Mutational analysis of a nanobody designed against Ixodes regucalcin/SMP30

The target is the putative calcium-binding protein regucalcin/SMP30 from Ixodes.

Target sequence: MKVEQAGARRNALGEGPHWDYRSSTLLYVDATTGDIMRFDPLAKTETDVIHLDGEIGNLIPYAEDNRKLMVCMNNGVYKLDLDTGEQTLLAEMFGPDPPLRSRINDGKCDAMGRLWAGNRQVFIDFKTTPGYESLGLPDGMTTDVNDKIWMACFGSGSIIQVDPETAKILNTIKFPTKFTTSCCFGGNNYDVLYVTSASIFSDSPQPADGLLYQVTELGTRGKAAFEFAG

Starting nanobody, numbered sequentially along its chain: EVQLVESGGGLVQTGGSLRLSCTASGSNLRYYSIGWYRQVPGTQYELVAGIFLGVRKEYEDSVKGRFTISRDNAKNTLYLQMNSLKPEDTGMYYCAGLSVEDFETSWGQGTQVTVSS

All structures and binding outcomes here are computed predictions, with no experimental measurement behind them.

The first trial makes two mutations in the binder, Gly35Asn in CDR1 and Tyr59His in CDR2. The glycine only grazes target Ala111, while the tyrosine rests against target Phe94. For this variant, the predicted strength of binding shrinks, and the starting design remains the running best. No reliable bound arrangement emerges, so crowding at position 35 cannot be told apart from a poorer aromatic contact at 59.

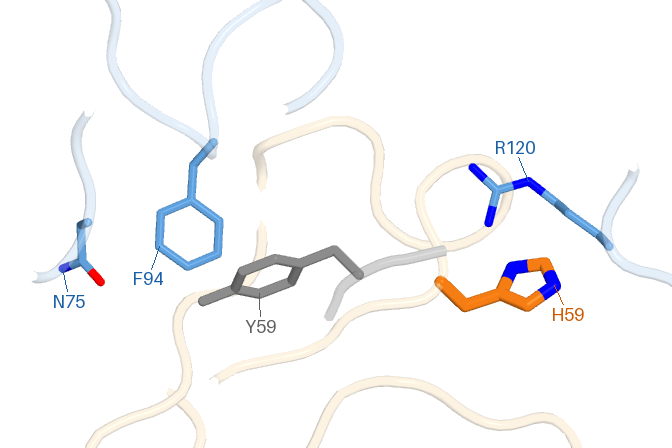
Tyr59His near target Asn75, Phe94 and Arg120, with the old side chain in gray, the new one in orange and target residues in blue. Each close-up shows one of several predicted models, with close polar atoms joined by dashes; the text counts only contacts that most of the models share.

The second trial, Thr105Ile, replaces a CDR3 threonine lying against target Met112. Under this variant, interaction with the target is expected to be disfavoured, and the threonine stays. Isoleucine would ordinarily suit a methionine neighbour, and without a dependable model of the complex the loss is unexplained.

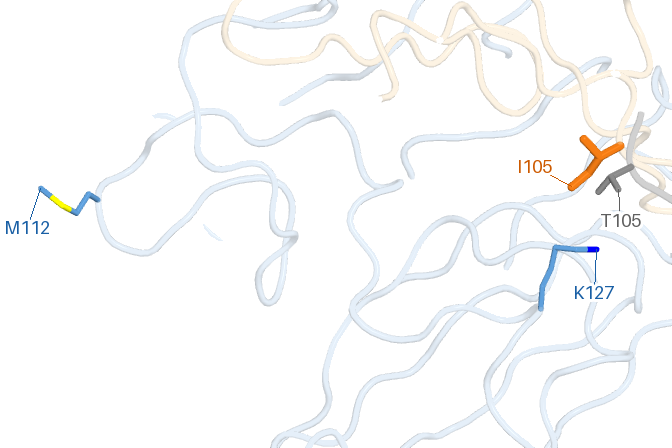
Thr105Ile beside target Met112 and Lys127.

The third trial combines Arg30Met, Leu53Trp and Leu98Tyr. Binder Arg30 forms a salt bridge with target Asp203, Leu53 meets target Asp139 and Phe154, and Leu98 sits against target Met112 and Leu137. The combination tends to worsen modelled binding and is dropped. Its placement on the target is uncertain, but the removed charge or either bulky ring could be responsible.

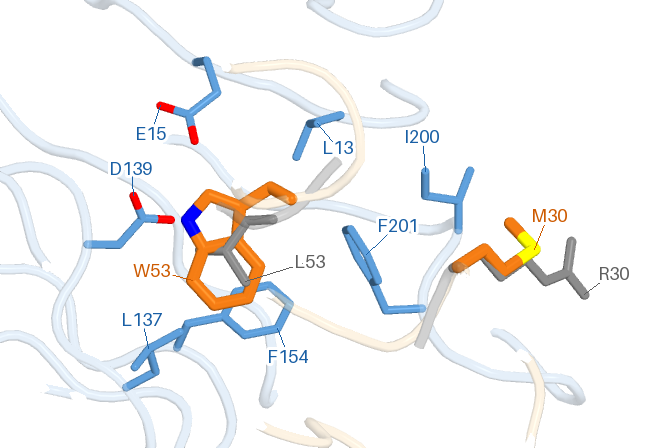
Leu53Trp and Arg30Met among target residues including Leu137, Asp139, Phe154 and Phe201.

The fourth trial, Gly54Leu, adds a side chain where CDR2 only brushes target Phe201. Versus the running best, this variant is predicted to be the stronger binder, and it takes over. Leu54 nestles against target Ile200 and Phe201, and neighbouring Leu53 now reaches target Phe201 too. The likely benefit is burial of a hydrophobic surface that glycine cannot cover.

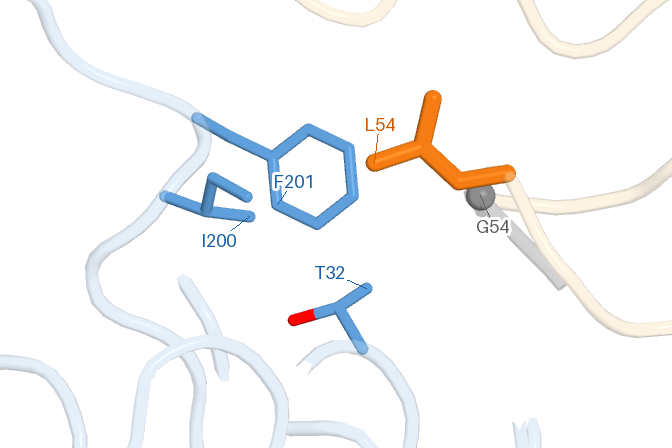
Gly54Leu with target Thr32, Ile200 and Phe201.

The fifth trial pairs Arg30Trp with Tyr31Asp in CDR1. In the running best, the arginine skims target Ile200 and Phe201, and the tyrosine hydrogen-bonds to target Asp203. The model indicates impaired binding, so neither mutation is kept. Trp30 hardly engages target Phe201 and Asp31 finds no steady partner, although binder Tyr59 gains contact with target Gly95 and Pro96. Replacing a hydrogen-bond donor with an acid near target Asp203 plausibly contributes to the loss.

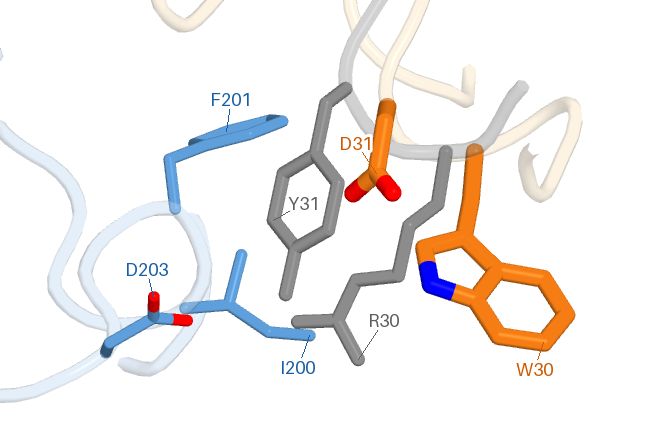
Tyr31Asp and Arg30Trp near target Ile200, Phe201 and Asp203.

The sixth trial, Glu58Gln, neutralises a CDR2 glutamate that forms a salt bridge with target Arg101. For this variant, the computed strength of binding persists at about the same level, and the running best is unchanged. The glutamine instead hydrogen-bonds to the backbone of target Cys109, so one polar interaction appears to compensate for the other.

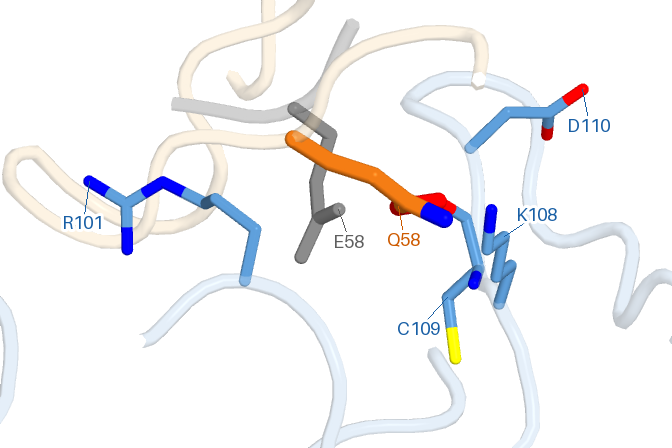
Glu58Gln with target Arg101, Lys108, Cys109 and Asp110.

The seventh trial brings together Glu58Asp, Gly97Leu and Val100Ala. The glutamate pairs with target Arg101, the glycine lies at the edge of target Met112, and the valine contacts target Phe154 and Phe201. Under this variant, interaction is predicted to be strongly disfavoured, and the set is discarded. No trustworthy complex is obtained. A shorter acid, crowding at position 97 and reduced cover of the two target rings are all possible causes.

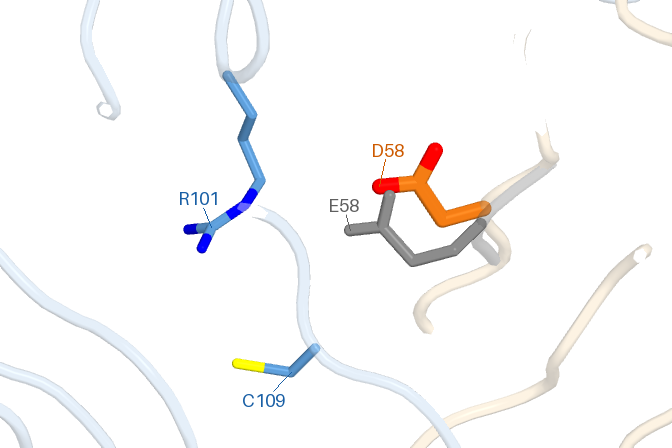
Glu58Asp, superimposed on the earlier design's pose, with target Arg101 and Cys109.

The eighth trial, Arg56Gly, removes the CDR2 side chain that forms a salt bridge with target Asp139. This mutation greatly worsens predicted binding, and the arginine is retained. The variant has no well-defined position on the target. As a single change, it suggests that the charge pair anchors the loop, although the flexibility of glycine may add to the damage.

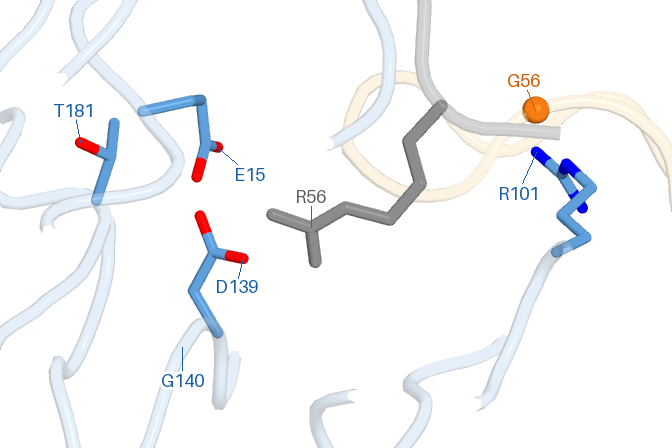
Arg56Gly among target Glu15, Arg101, Asp139, Gly140 and Thr181.

The ninth trial, Phe52Tyr, adds a hydroxyl to a CDR2 ring that, in the running best, only glances off target Asp110. Versus that design, the variant is computed to be the stronger binder and is carried forward. Tyr52 hydrogen-bonds to the backbone of target Cys109 and Asp110 and lies against both, as well as target Ala111. The hydroxyl probably secures the ring along this exposed stretch of main chain.

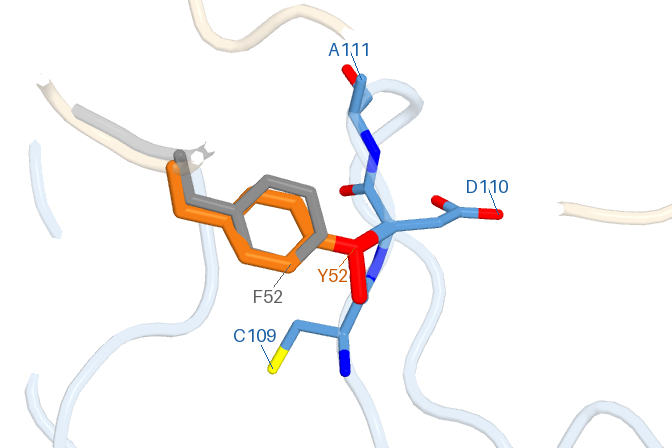
Phe52Tyr beside target Cys109, Asp110 and Ala111.

The tenth trial introduces Ser33Thr, Leu53Val and Phe103Ile. The serine touches target Ala111, and the leucine contacts target Asp139, Phe154 and Phe201. The phenylalanine lies over target Gly136 and Gly155 and makes a backbone hydrogen bond with target Lys127. The model returns severely impaired binding, and the running best stands. The new contacts cannot be assigned reliably. All three replacements branch close to the backbone, which might strain the loops, and valine also shortens the reach of position 53.

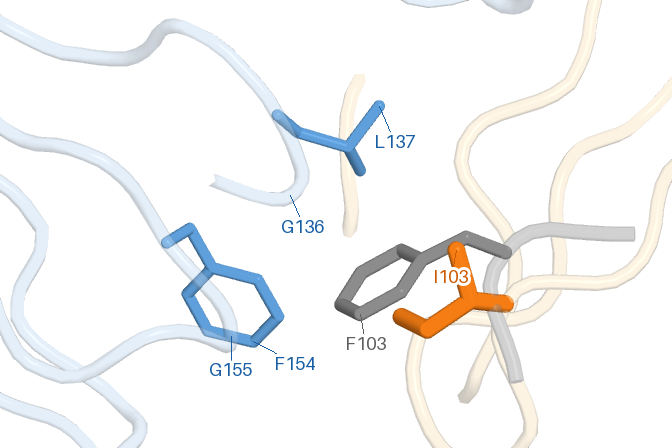
Phe103Ile, overlaid on the earlier design's pose, with target Gly136, Leu137, Phe154 and Gly155.

The eleventh trial makes Ser33Asn, Leu53Phe and Lys57Tyr. The serine and leucine have the contacts just described, and the lysine hydrogen-bonds to target Asn75. For this variant, the predicted strength of binding grows, and all three mutations join the running best. Asn33 still meets target Ala111, Phe53 adds target Leu137 to the leucine's partners, and Tyr57 leans on target Asn75 and Phe94. Among nearby shifts, binder Tyr59 gains contact with target Phe94 as binder Thr68 loses it. Broader aromatic packing is a reasonable explanation, though no single mutation can be credited.

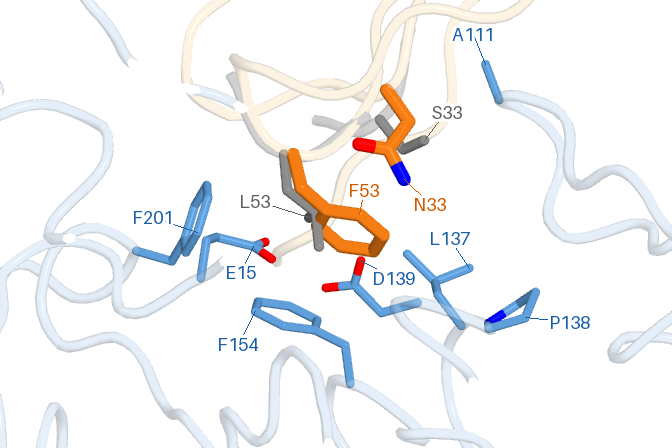
Leu53Phe and Ser33Asn with target residues including Ala111, Leu137, Asp139, Phe154 and Phe201.

The twelfth trial applies Tyr52Gln and Tyr57His. The first tyrosine now rests on target Cys109, and the second on target Asn75 and Phe94. Under this variant, interaction is expected to be essentially unaffected, and both tyrosines stay. Gln52 only grazes target Pro138, and His57 makes faint contact with target Asn74, Asn75 and Phe94. Binder Val55 regains target Glu55, while binder Leu98 loses target Ala111. These contacts do not readily explain why the looser packing is tolerated.

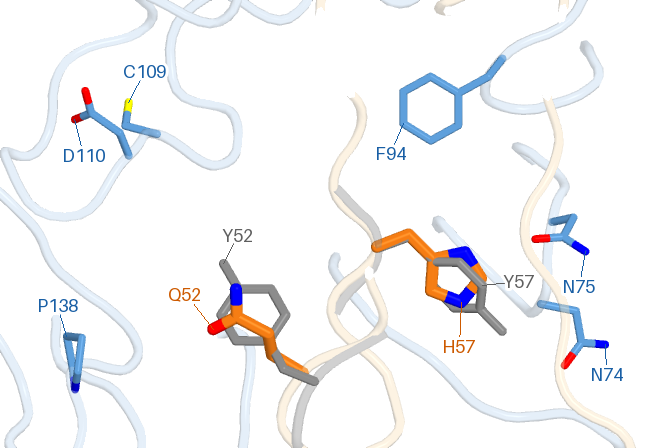
Tyr52Gln and Tyr57His with target Asn74, Asn75, Phe94, Cys109, Asp110 and Pro138.

The thirteenth trial pairs Arg30Ile with Tyr31Lys. The arginine has only marginal contact with target Ile200, Phe201 and Asp203, while the tyrosine lies against target Phe201 and hydrogen-bonds to target Asp203. The pair tends to improve modelled binding and is adopted. Ile30 scarcely reaches target Phe201, but Lys31 forms a salt bridge with target Asp203. This charge pairing may outweigh the contacts lost by binder framework residues Tyr37 and Trp107, although the lysine is not tested alone.

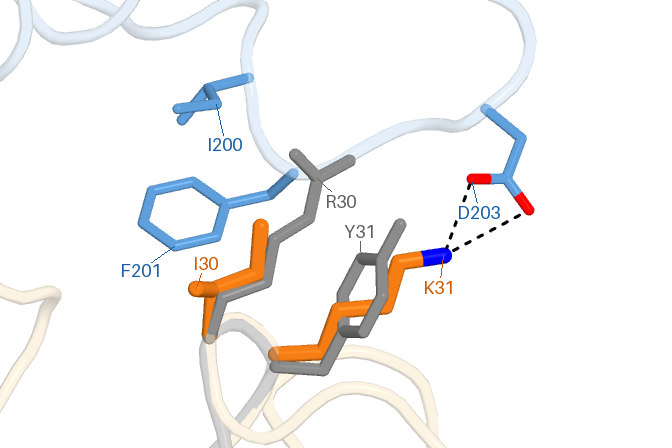
Tyr31Lys and Arg30Ile near target Ile200, Phe201 and Asp203.

The fourteenth trial combines Asn28Asp, Leu54Ala and Glu58Asp. The asparagine has no stable partner, the leucine spans target Leu13, Thr32, Ile200 and Phe201, and the glutamate now lies against target Lys108. Versus the running best, this variant is predicted to be the weaker binder and is set aside. Asp28 remains unengaged, and Asp58 forms a salt bridge with target Arg101. Ala54 keeps only target Phe201, which binder Phe53 no longer touches, so reduced hydrophobic cover seems the likeliest cause.

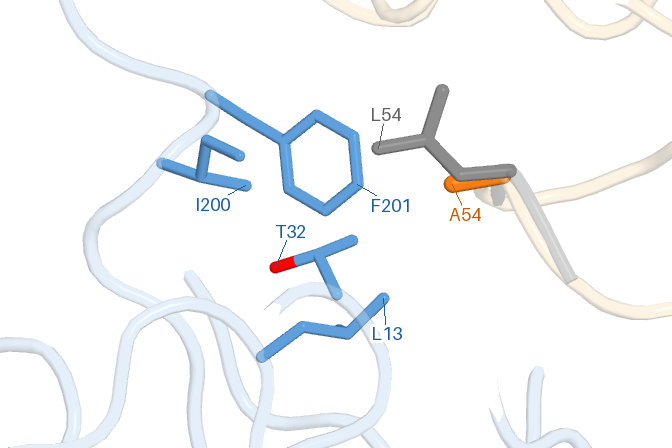
Leu54Ala with target Leu13, Thr32, Ile200 and Phe201.

The fifteenth trial alters CDR2 with Arg56Gly, Tyr57Arg and Tyr59Pro. The arginine forms salt bridges with target Glu15 and Asp139, Tyr57 contacts target Met93 and Phe94, and Tyr59 also meets target Phe94. The model reports greatly impaired binding, and nothing is carried forward. No convincing bound arrangement is found. Losing Arg56 may be sufficient, judging from the eighth trial, but removing both rings and introducing proline could compound the effect.

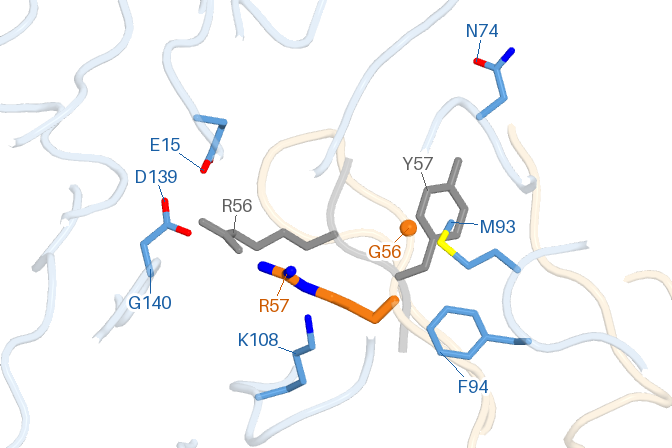
Arg56Gly and Tyr57Arg, placed on the earlier design's pose, with target residues including Glu15, Met93, Phe94 and Asp139.

The sixteenth trial makes Asn33Gly and Val55Ile. The asparagine sits against target Ala111, and the valine against target Ala31 and Gly57. For this variant, the expected strength of binding shrinks, leaving the running best in place. Gly33 all but loses target Ala111, while Ile55 contacts target Glu15, Ala31 and Glu55. Binder Phe53 and Val100 lose target Phe201 and Leu137, respectively. The cost may come from a gap at position 33, from extra hydrocarbon beside two target acids, or from both.

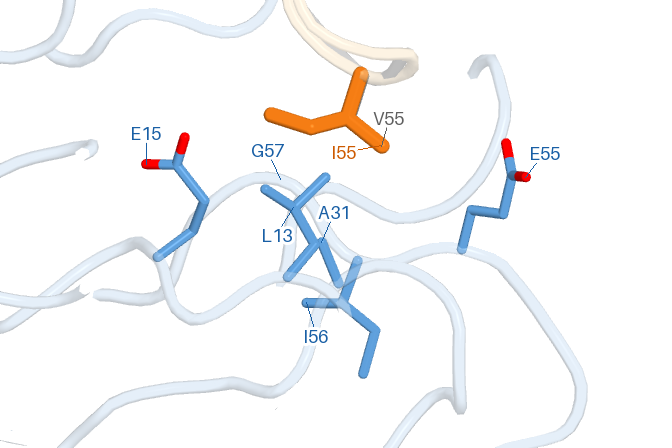
Val55Ile among target Leu13, Glu15, Ala31, Glu55, Ile56 and Gly57.

The seventeenth trial combines Glu58Asp with Glu101Leu and Phe103Leu in CDR3. Binder Glu58 touches target Lys108, Glu101 lies near the similarly charged target Asp203, and Phe103 covers target Gly136 and Leu137. Under this variant, interaction is predicted to be favoured, and it becomes the running best. Asp58 forms a salt bridge with target Lys108, Leu101 settles against target Phe179 and Phe201, and Leu103 retains target Leu137. Exchanging charge repulsion for hydrophobic contact at position 101 is a plausible reason, but the three effects are not separated.

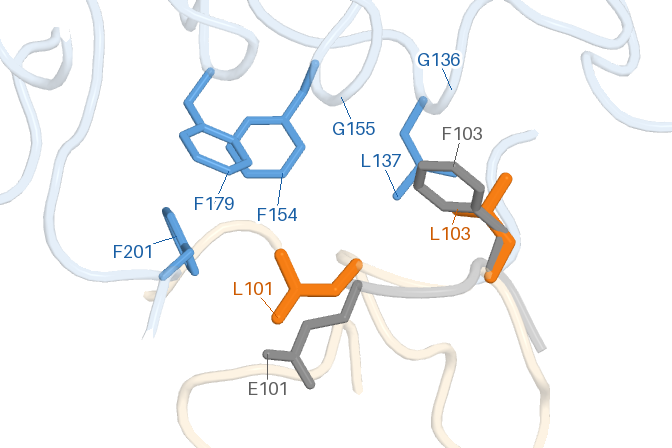
Phe103Leu and Glu101Leu with target Gly136, Leu137, Phe154, Gly155, Phe179 and Phe201.

This design is the overall best, with a confidently modelled interface and far better predicted binding than the start. It carries Arg30Ile, Tyr31Lys, Ser33Asn, Phe52Tyr, Leu53Phe, Gly54Leu, Lys57Tyr, Glu58Asp, Glu101Leu and Phe103Leu.

Final sequence: EVQLVESGGGLVQTGGSLRLSCTASGSNLIKYNIGWYRQVPGTQYELVAGIYFLVRYDYEDSVKGRFTISRDNAKNTLYLQMNSLKPEDTGMYYCAGLSVLDLETSWGQGTQVTVSS

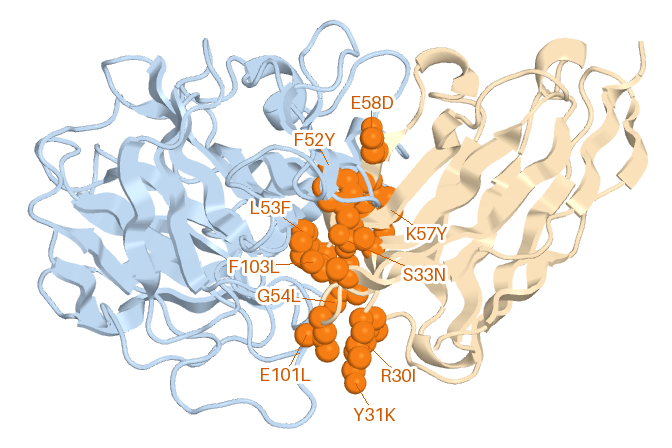
The whole final complex, with the target in pale blue, the binder in pale orange and side chains that differ from the start as orange spheres.

Taken together, the predictions favour a binder that covers the target's hydrophobic Leu137, Phe154, Phe179, Ile200 and Phe201. Binder Phe53 and Leu54 do this from CDR2, and Leu98, Val100, Leu101 and Leu103 from CDR3, with the clearest evidence for leucine at 54. Binder Tyr37 and Leu98 also cover target Met112. At binder position 52, tyrosine is preferred to phenylalanine, apparently because it can hydrogen-bond to the backbone of target Cys109, although glutamine is tolerated in one paired change.

Around this core, the predictions favour complementary charges, above all binder Arg56 against target Glu15 and Asp139. The best design also sets binder Lys31 against target Asp203 and binder Asp58 against target Lys108, though position 58 accepts a neutral amide in an earlier design. In the binder's framework, Asp61 and Arg71 pair with target Arg120 and Glu55, respectively.

The predictions argue directly against glycine at binder position 56 and isoleucine at 105. Less certainly, since the evidence comes from combined mutations, they discourage acids at binder positions 31 and 101 near target Asp203, and smaller side chains at binder positions 33, 53, 54 and 100.